The target is a core-binding (CB) domain-containing protein from Agaricomycetes, possibly just one domain of it.

Target sequence: MISSSVRSRQPAREPWSLERLLLGRALALDHALDSSTHASYSSALNSYLAFCQLHHFPLDPTPDTLSLYVVFQSHHIEPRSVDAYLSGICSELEAFYPAARANRRSPLVARTLKGCKR

The starting binder is an 80-residue helical minibinder: SEALNSVFGLVVIFKNTDSPHDKKVVLALMRKAYKRVQNPELKRVLKAFLDADGDSPALEEELSAVAIRLNMEEGERLAQ

This is the structural model for those sequences.
Amino acid sequence: MISSSVRSRQPAREPWSLERLLLGRALALDHALDSSTHASYSSALNSYLAFCQLHHFPLDPTPDTLSLYVVFQSHHIEPRSVDAYLSGICSELEAFYPAARANRRSPLVARTLKGCKR
Amino acid sequence: SEALNSVFGLVVIFKNTDSPHDKKVVLALMRKAYKRVQNPELKRVLKAFLDADGDSPALEEELSAVAIRLNMEEGERLAQ
Repeated sequence: MISSSVRSRQPAREPWSLERLLLGRALALDHALDSSTHASYSSALNSYLAFCQLHHFPLDPTPDTLSLYVVFQSHHIEPRSVDAYLSGICSELEAFYPAARANRRSPLVARTLKGCKR
Repeated sequence: SEALNSVFGLVVIFKNTDSPHDKKVVLALMRKAYKRVQNPELKRVLKAFLDADGDSPALEEELSAVAIRLNMEEGERLAQ
């Protein structure tokens, strides 16, 4: 009878794909360049899409997803700028997700943004 | 460039999204971004992909490869 338990060391984590790394770098570079007072709707949308992809969220800008996005972005850019990013996201996505603007104004999102501005 | 970053992000999401609705949203966003693409190679491949309504695995892989390479080249340029 041969039954021996052979333990082999496996890498602790999977390497990130090149696509994921490049998406993460693009998002980081966008945050670094946000020292101006100017956010385009395209830049706002790109940051939201990257956020959803990196965190495995559906694209629907629900109150839950938008509030988490506010927290995430508030650690990378001025919280006052996050408001402009939300405007761009709603402008770009409302044709596909009609509740986007109402969701942005929900108590959850509004209170989260107010808290992050402190 | 802004158009390159937009297309690159949309391609990554398209490849990794299981939702048919979200795929349609991403395609619509790609068509909007297409208008701003200036790089001839990217514009040609993106047009072919969009003309196929994103229903071409071969064009999807070619588009992804072009977008990755151009992103890498932009990174090298910014490093100078």

The site on the target is mostly helical. One stretch presents Glu19, Leu22 and Leu23, another runs from Ser42 to Gln53, and a third carries Glu92 and Phe96, with Leu59 and Tyr97 in loops. All structures and outcomes here are computed, so each verdict on binding comes from a predicted interface rather than a measurement. Every mutant is made from, and compared with, the current lead, which is initially the starting binder.

## Mutant 1: M72R

Binder Met72, in helix 4, rests against target Leu22. With arginine there, predicted binding is essentially unchanged, and the edit is not kept. Arg72 still meets Leu22, so its long aliphatic stem probably stands in for methionine.

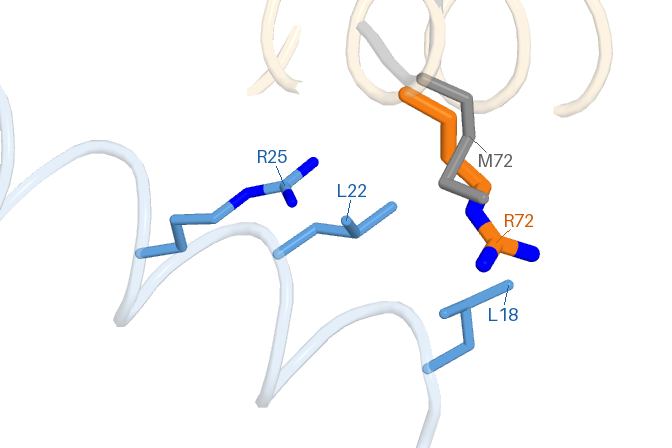
M72R beside target Leu18, Leu22 and Arg25, with the old side chain gray, the new one orange and target residues blue. In every panel, a dashed line is a polar contact in that particular model; the text follows the consensus of the predictions, so the two can differ.

## Mutant 2: K32V

Valine replaces Lys32 in binder helix 2, which forms a salt bridge with target Glu92. The result is a predicted loss. The binder shifts, putting Val32 against target Ala26, Leu27 and Asp30. New salt bridges form, but binder Phe8 leaves target Leu22 and Leu23, and binder Lys15 leaves target Glu19. The original charge pair may help hold the binder in register.

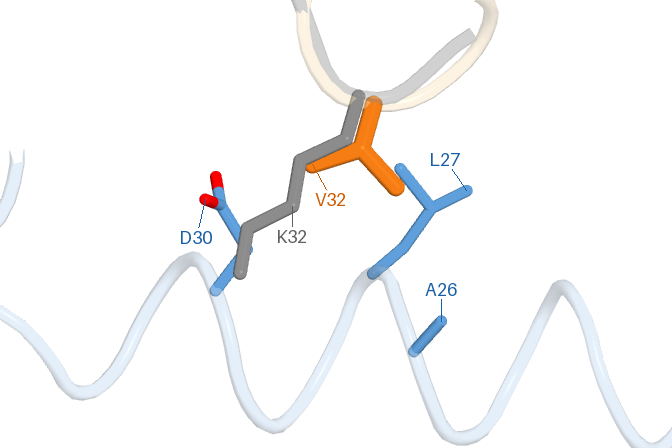
K32V near target Ala26, Leu27 and Asp30, with the old binder laid onto the new pose.

## Mutant 3: H21L

Binder His21, in helix 2, lies against target Tyr97. Changing it to leucine reduces predicted binding. Leu21 only grazes the tyrosine, suggesting that a flat, polar ring fits here better than a branched hydrocarbon.

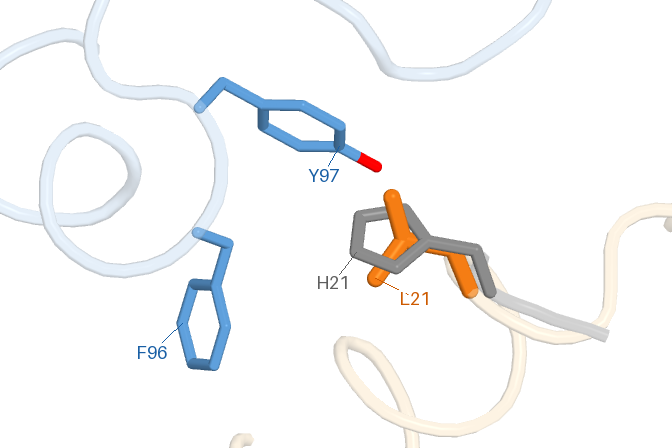
H21L beside target Phe96 and Tyr97.

## Mutant 4: L10F, K15E, L29N

In binder helix 1, Leu10 brushes target Leu49 and Lys15 pairs with target Glu19, while Leu29 in helix 2 contacts target Leu45. Together the edits give a large predicted loss, with no reliable placement of the binder. Charge repulsion at Glu19 and a polar amide against Leu45 are plausible causes, but the three edits cannot be separated.

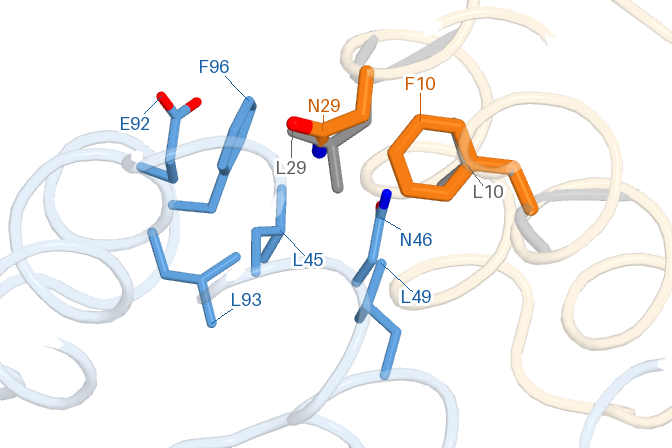
L29N and L10F laid onto the earlier pose, with target Leu45, Asn46, Leu49, Glu92, Leu93 and Phe96.

## Mutant 5: E2L, V12L, V25W

Binder Glu2 has no consistent partner, and Val12, also in helix 1, touches target Glu19. Val25 in helix 2 sits against target Phe96 and Tyr97. Predicted binding is sharply reduced, and no convincing complex emerges. Tryptophan may be too bulky for the valine's space, though either leucine could contribute.

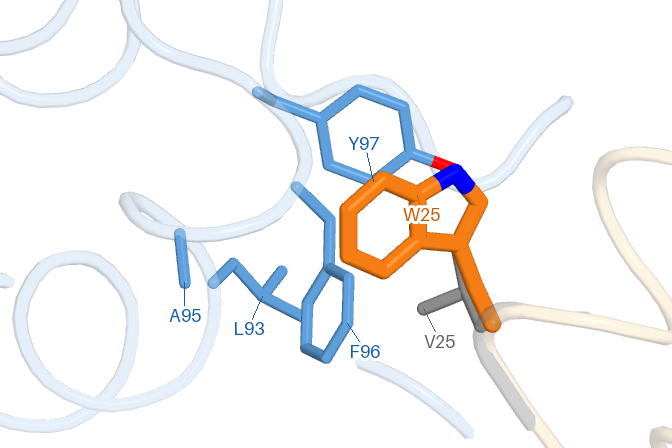
V25W laid onto the earlier pose, with target Leu93, Ala95, Phe96 and Tyr97.

## Mutant 6: F8V

The ring of binder Phe8, in helix 1, spans target Glu19, Leu22 and Leu23. Valine in its place brings a predicted loss. Val8 makes no lasting contact, and binder Asn71 also loses its packing against Leu22. Valine is probably too short to reach this hydrophobic patch.

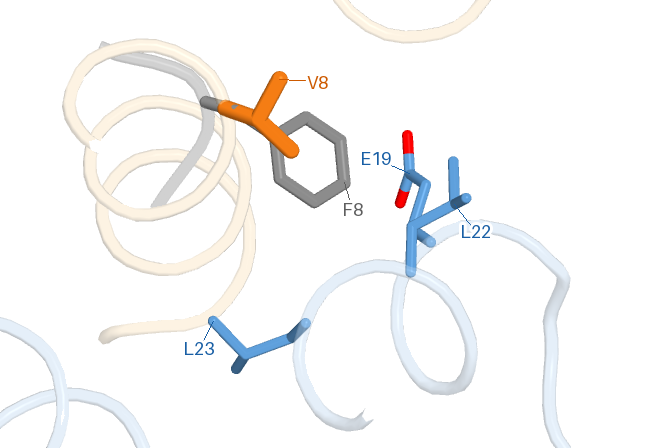
F8V beside target Glu19, Leu22 and Leu23.

## Mutant 7: V25W, L29R, N71W

Binder Val25 contacts target Phe96 and Tyr97, and binder Leu29 meets target Leu45. Asn71, in helix 4, leans on target Leu22 and hydrogen-bonds to target Arg25. The predicted loss is large, and the binder's position becomes uncertain. Crowding at 25 or a buried charge at 29 could explain it, but Trp71 cannot be excluded.

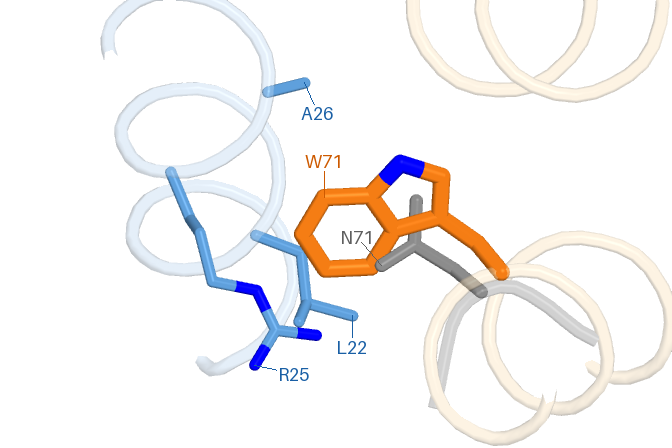
N71W laid onto the earlier pose, with target Leu22, Arg25 and Ala26.

## Mutant 8: F8M

Methionine replaces binder Phe8, which covers target Glu19, Leu22 and Leu23. Predicted binding stays about the same, and the current lead keeps phenylalanine. Met8 gives up Glu19 but reaches both leucines. Set beside F8V, this suggests that hydrophobic reach matters more than aromaticity.

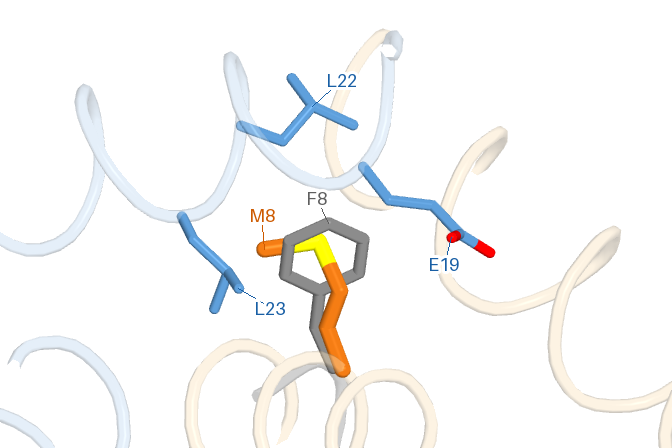
F8M beside target Glu19, Leu22 and Leu23.

## Mutant 9: N5L, V12E, K32Y

Binder Asn5, in helix 1, skims target Asn46; binder Val12 touches target Glu19; and binder Lys32 pairs with target Glu92. Predicted binding is greatly reduced, leaving no trustworthy pose to inspect. The mutant removes a salt bridge and would put an acid beside Glu19, either of which might be costly.

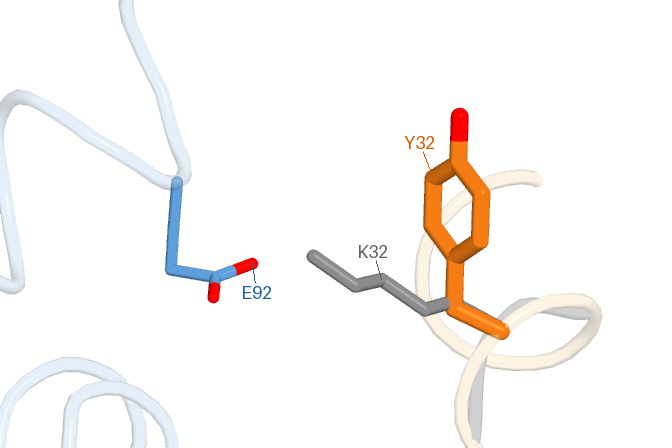
K32Y laid onto the earlier pose, with target Glu92.

## Mutant 10: V12R, I13Q, A28G

In binder helix 1, Val12 meets target Glu19 and Ile13 lies across target Leu49 and Gln53. Ala28 in helix 2 touches target Phe96. This combination is a predicted loss. Arg12 finds no stable partner and Gly28 makes only glancing contacts, although Gln13 stays against Leu49 and hydrogen-bonds to its backbone. As with K32V, the binder slides, pulling its Phe8 off the leucine pair and its Lys15 off Glu19. That rearrangement may explain the loss, but it cannot be assigned to one edit.

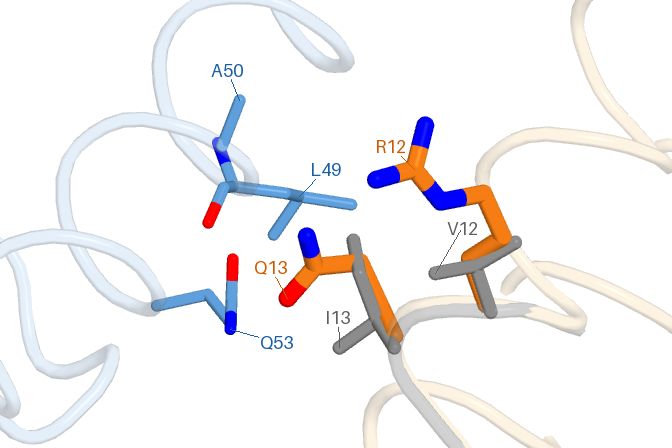
I13Q and V12R near target Leu49, Ala50 and Gln53, with the old binder laid onto the new pose.

## Mutant 11: G9F

Binder Gly9, in helix 1, hardly reaches target Leu23. Phenylalanine leaves predicted binding roughly unchanged and is not carried forward. Its ring contacts target Leu23, Ala26, Asn46 and Leu49, so there is room for a side chain. Perhaps the cost of accommodating a rigid ring offsets the added packing.

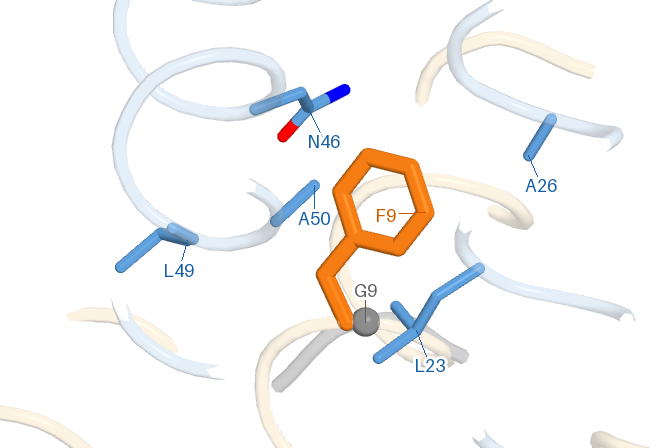
G9F among target Leu23, Ala26, Asn46, Leu49 and Ala50.

## Mutant 12: E2V

Glu2, near the binder's amino terminus, has no persistent contact. Swapping it for valine makes little predicted difference, so the current lead stands. Val2 merely brushes target Ser42, Ser43 and Asn46, a polar surface that probably offers it little.

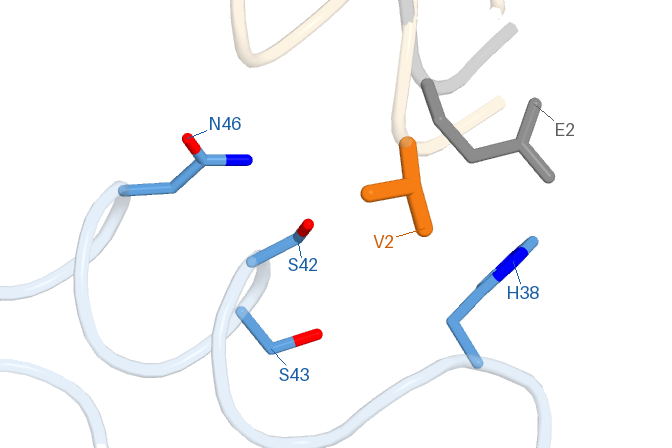
E2V near target His38, Ser42, Ser43 and Asn46.

## Mutant 13: V26T

Binder Val26, in helix 2, lightly touches target Leu59. Threonine, similar in shape but bearing a hydroxyl, gives a predicted gain, and this mutant becomes the current lead. Thr26 touches Leu59 just as lightly, so the local contacts do not explain the result. Elsewhere, binder Glu2 settles against target Ser42 and hydrogen-bonds to the backbone of target Ser43, while binder Asn16 loosens from target Gln53.

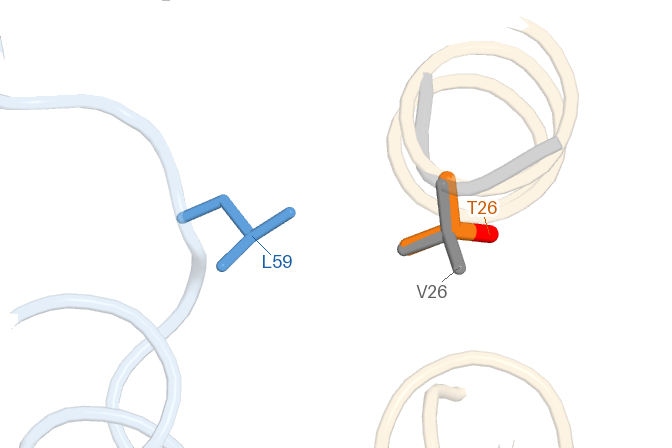
V26T beside target Leu59.

## Mutant 14: N16H, A67L, N71K

Binder Asn16, in helix 1, grazes target Glu19 and Gln53. In helix 4, Ala67 has no regular partner and Asn71 rests on target Leu22. Predicted binding is improved, and all three edits enter the current lead. His16 hydrogen-bonds to Glu19, while Leu67 still makes no steady contact. Lys71 lies against Leu22 and uses its own backbone to hydrogen-bond to target Arg25. The new bonds may help, as may lysine's greater helix propensity, but this mutant cannot apportion the credit.

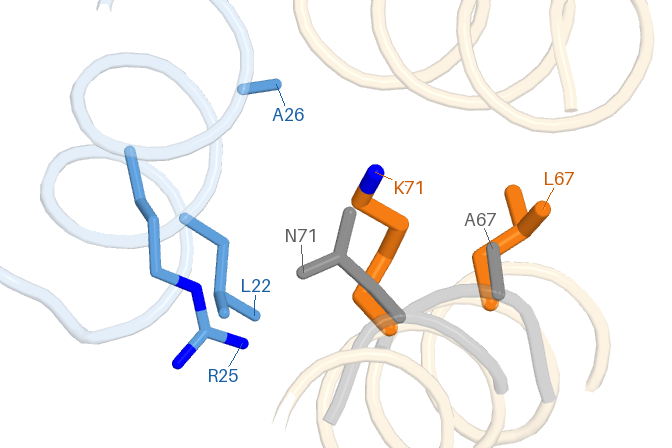
N71K and A67L with target Leu22, Arg25 and Ala26.

## Mutant 15: V25E

Glutamate replaces binder Val25 against target Phe96 and Tyr97. This single edit causes a large predicted loss, and the binder can no longer be placed with confidence. The likely reason is the cost of stripping water from a carboxylate to bury it against aromatic rings.

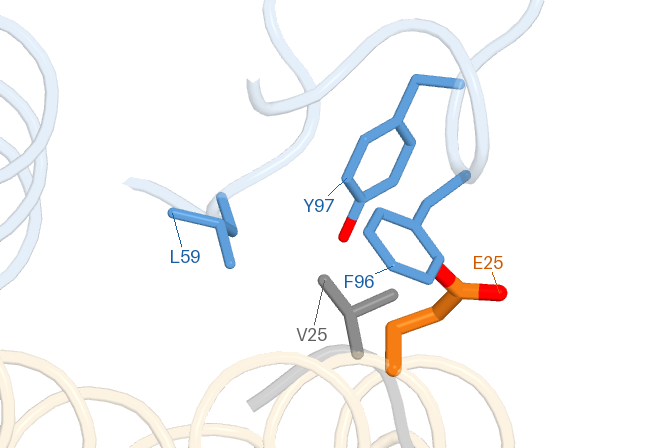
V25E laid onto the earlier pose, with target Leu59, Phe96 and Tyr97.

## Mutant 16: G9I

Binder Gly9, still in marginal contact with target Leu23, becomes isoleucine. A predicted gain follows, making this the current lead. Ile9 nestles among target Leu23, Asn46, Leu49 and Ala50, bridging two helical stretches. Binder Ile13, Arg36 and Met72 gain contacts with target Gln53, Ser42 and Leu18, respectively, while binder Val12 leaves Leu23. A compact aliphatic group seems to fit better than phenylalanine, although that was tried in an earlier background.

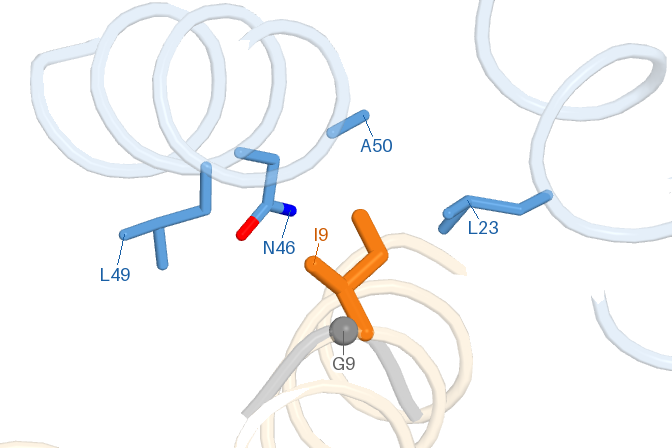
G9I among target Leu23, Asn46, Leu49 and Ala50.

## Mutant 17: E2H, N5R, V12H

Binder Glu2 now hydrogen-bonds to target Ser40, Ser42 and the backbone of Ser43. Binder Asn5 skims target Ala26 and Asn46, and binder Val12 contacts target Glu19 and Gln53. Predicted binding is strongly reduced. Arg5 gains a salt bridge to target Asp30 and His12 adds target Leu23, but His2 bonds only to Ser43. Binder His16 and Arg36 also lose their hydrogen bonds to Glu19 and Ser42. The thinner polar network may outweigh the additions, though no single edit can be blamed.

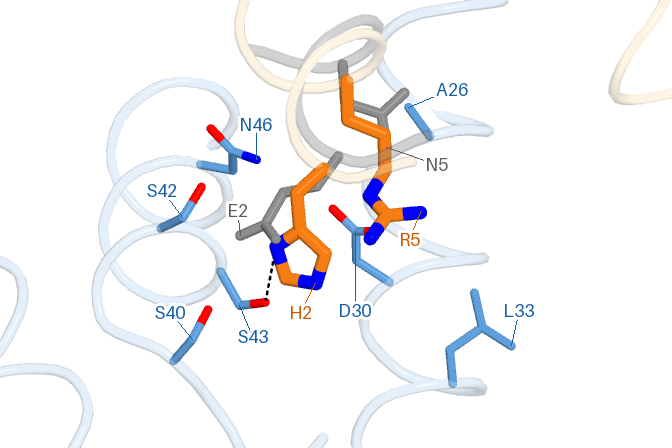
E2H and N5R with target Ala26, Asp30, Leu33, Ser40, Ser42, Ser43 and Asn46.

## Mutant 18: H16N

Binder His16, which hydrogen-bonds to target Glu19, reverts to asparagine. Predicted binding is about unchanged, and the current lead retains histidine. Asn16 only brushes target Glu19 and Gln53, so the bond appears dispensable here. That points toward A67L, N71K or both as the source of the predicted gain in mutant 14.

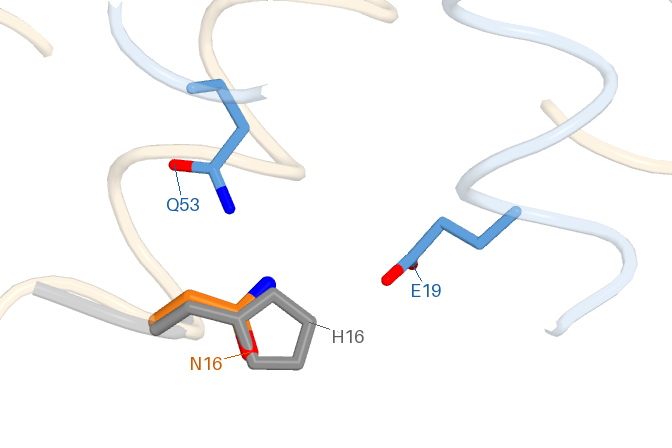
H16N beside target Glu19 and Gln53.

## The final design and what the target wants

The best design is mutant 16, which carries G9I, N16H, V26T, A67L and N71K. Its interface is confidently modelled, and its predicted binding is greatly improved over the start.

Final sequence: SEALNSVFILVVIFKHTDSPHDKKVTLALMRKAYKRVQNPELKRVLKAFLDADGDSPALEEELSAVLIRLKMEEGERLAQ

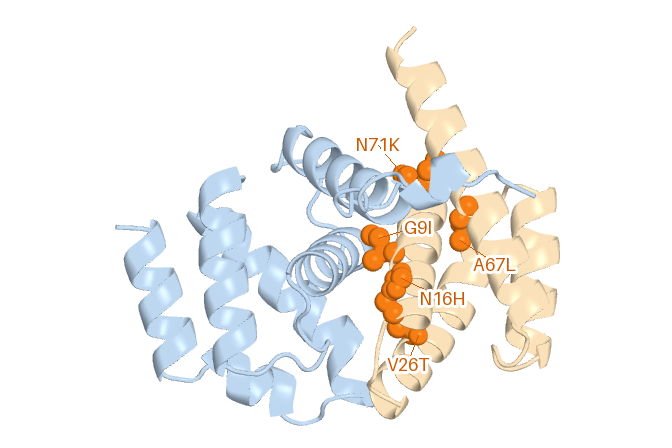
The whole final complex, with the target pale blue, the binder pale orange and side chains that differ from the start as orange spheres.

On binder helix 1, the predictions favor a long hydrophobic side chain at 8, phenylalanine or methionine, over target Leu22 and Leu23. Isoleucine suits position 9, joining binder Leu10 and Ile13 around target Leu49. On helix 2, they favor histidine over leucine at 21 and compact nonpolar residues at 25, 28 and 29, facing target Leu45, Phe96 and Tyr97. Helix 4 covers target Leu22 with Ile68, Lys71 and a long side chain at 72. Binder Thr26 and Leu67 belong to the favored design, although neither has contacts that explain a benefit.

Around this core, the modelled interface pairs binder Lys15 with target Glu19, binder Lys32 with target Glu92, and binder Glu2 with the target's serines. Binder Asp22, never edited, hydrogen-bonds to target Tyr97 and the Leu59 backbone. The predictions argue against shortening position 8, putting an acid at 25 or trading Lys32 for valine. Less certainly, since the evidence comes from combined edits, they also disfavor tryptophan at 25, polar residues at 29 and acids facing target Glu19.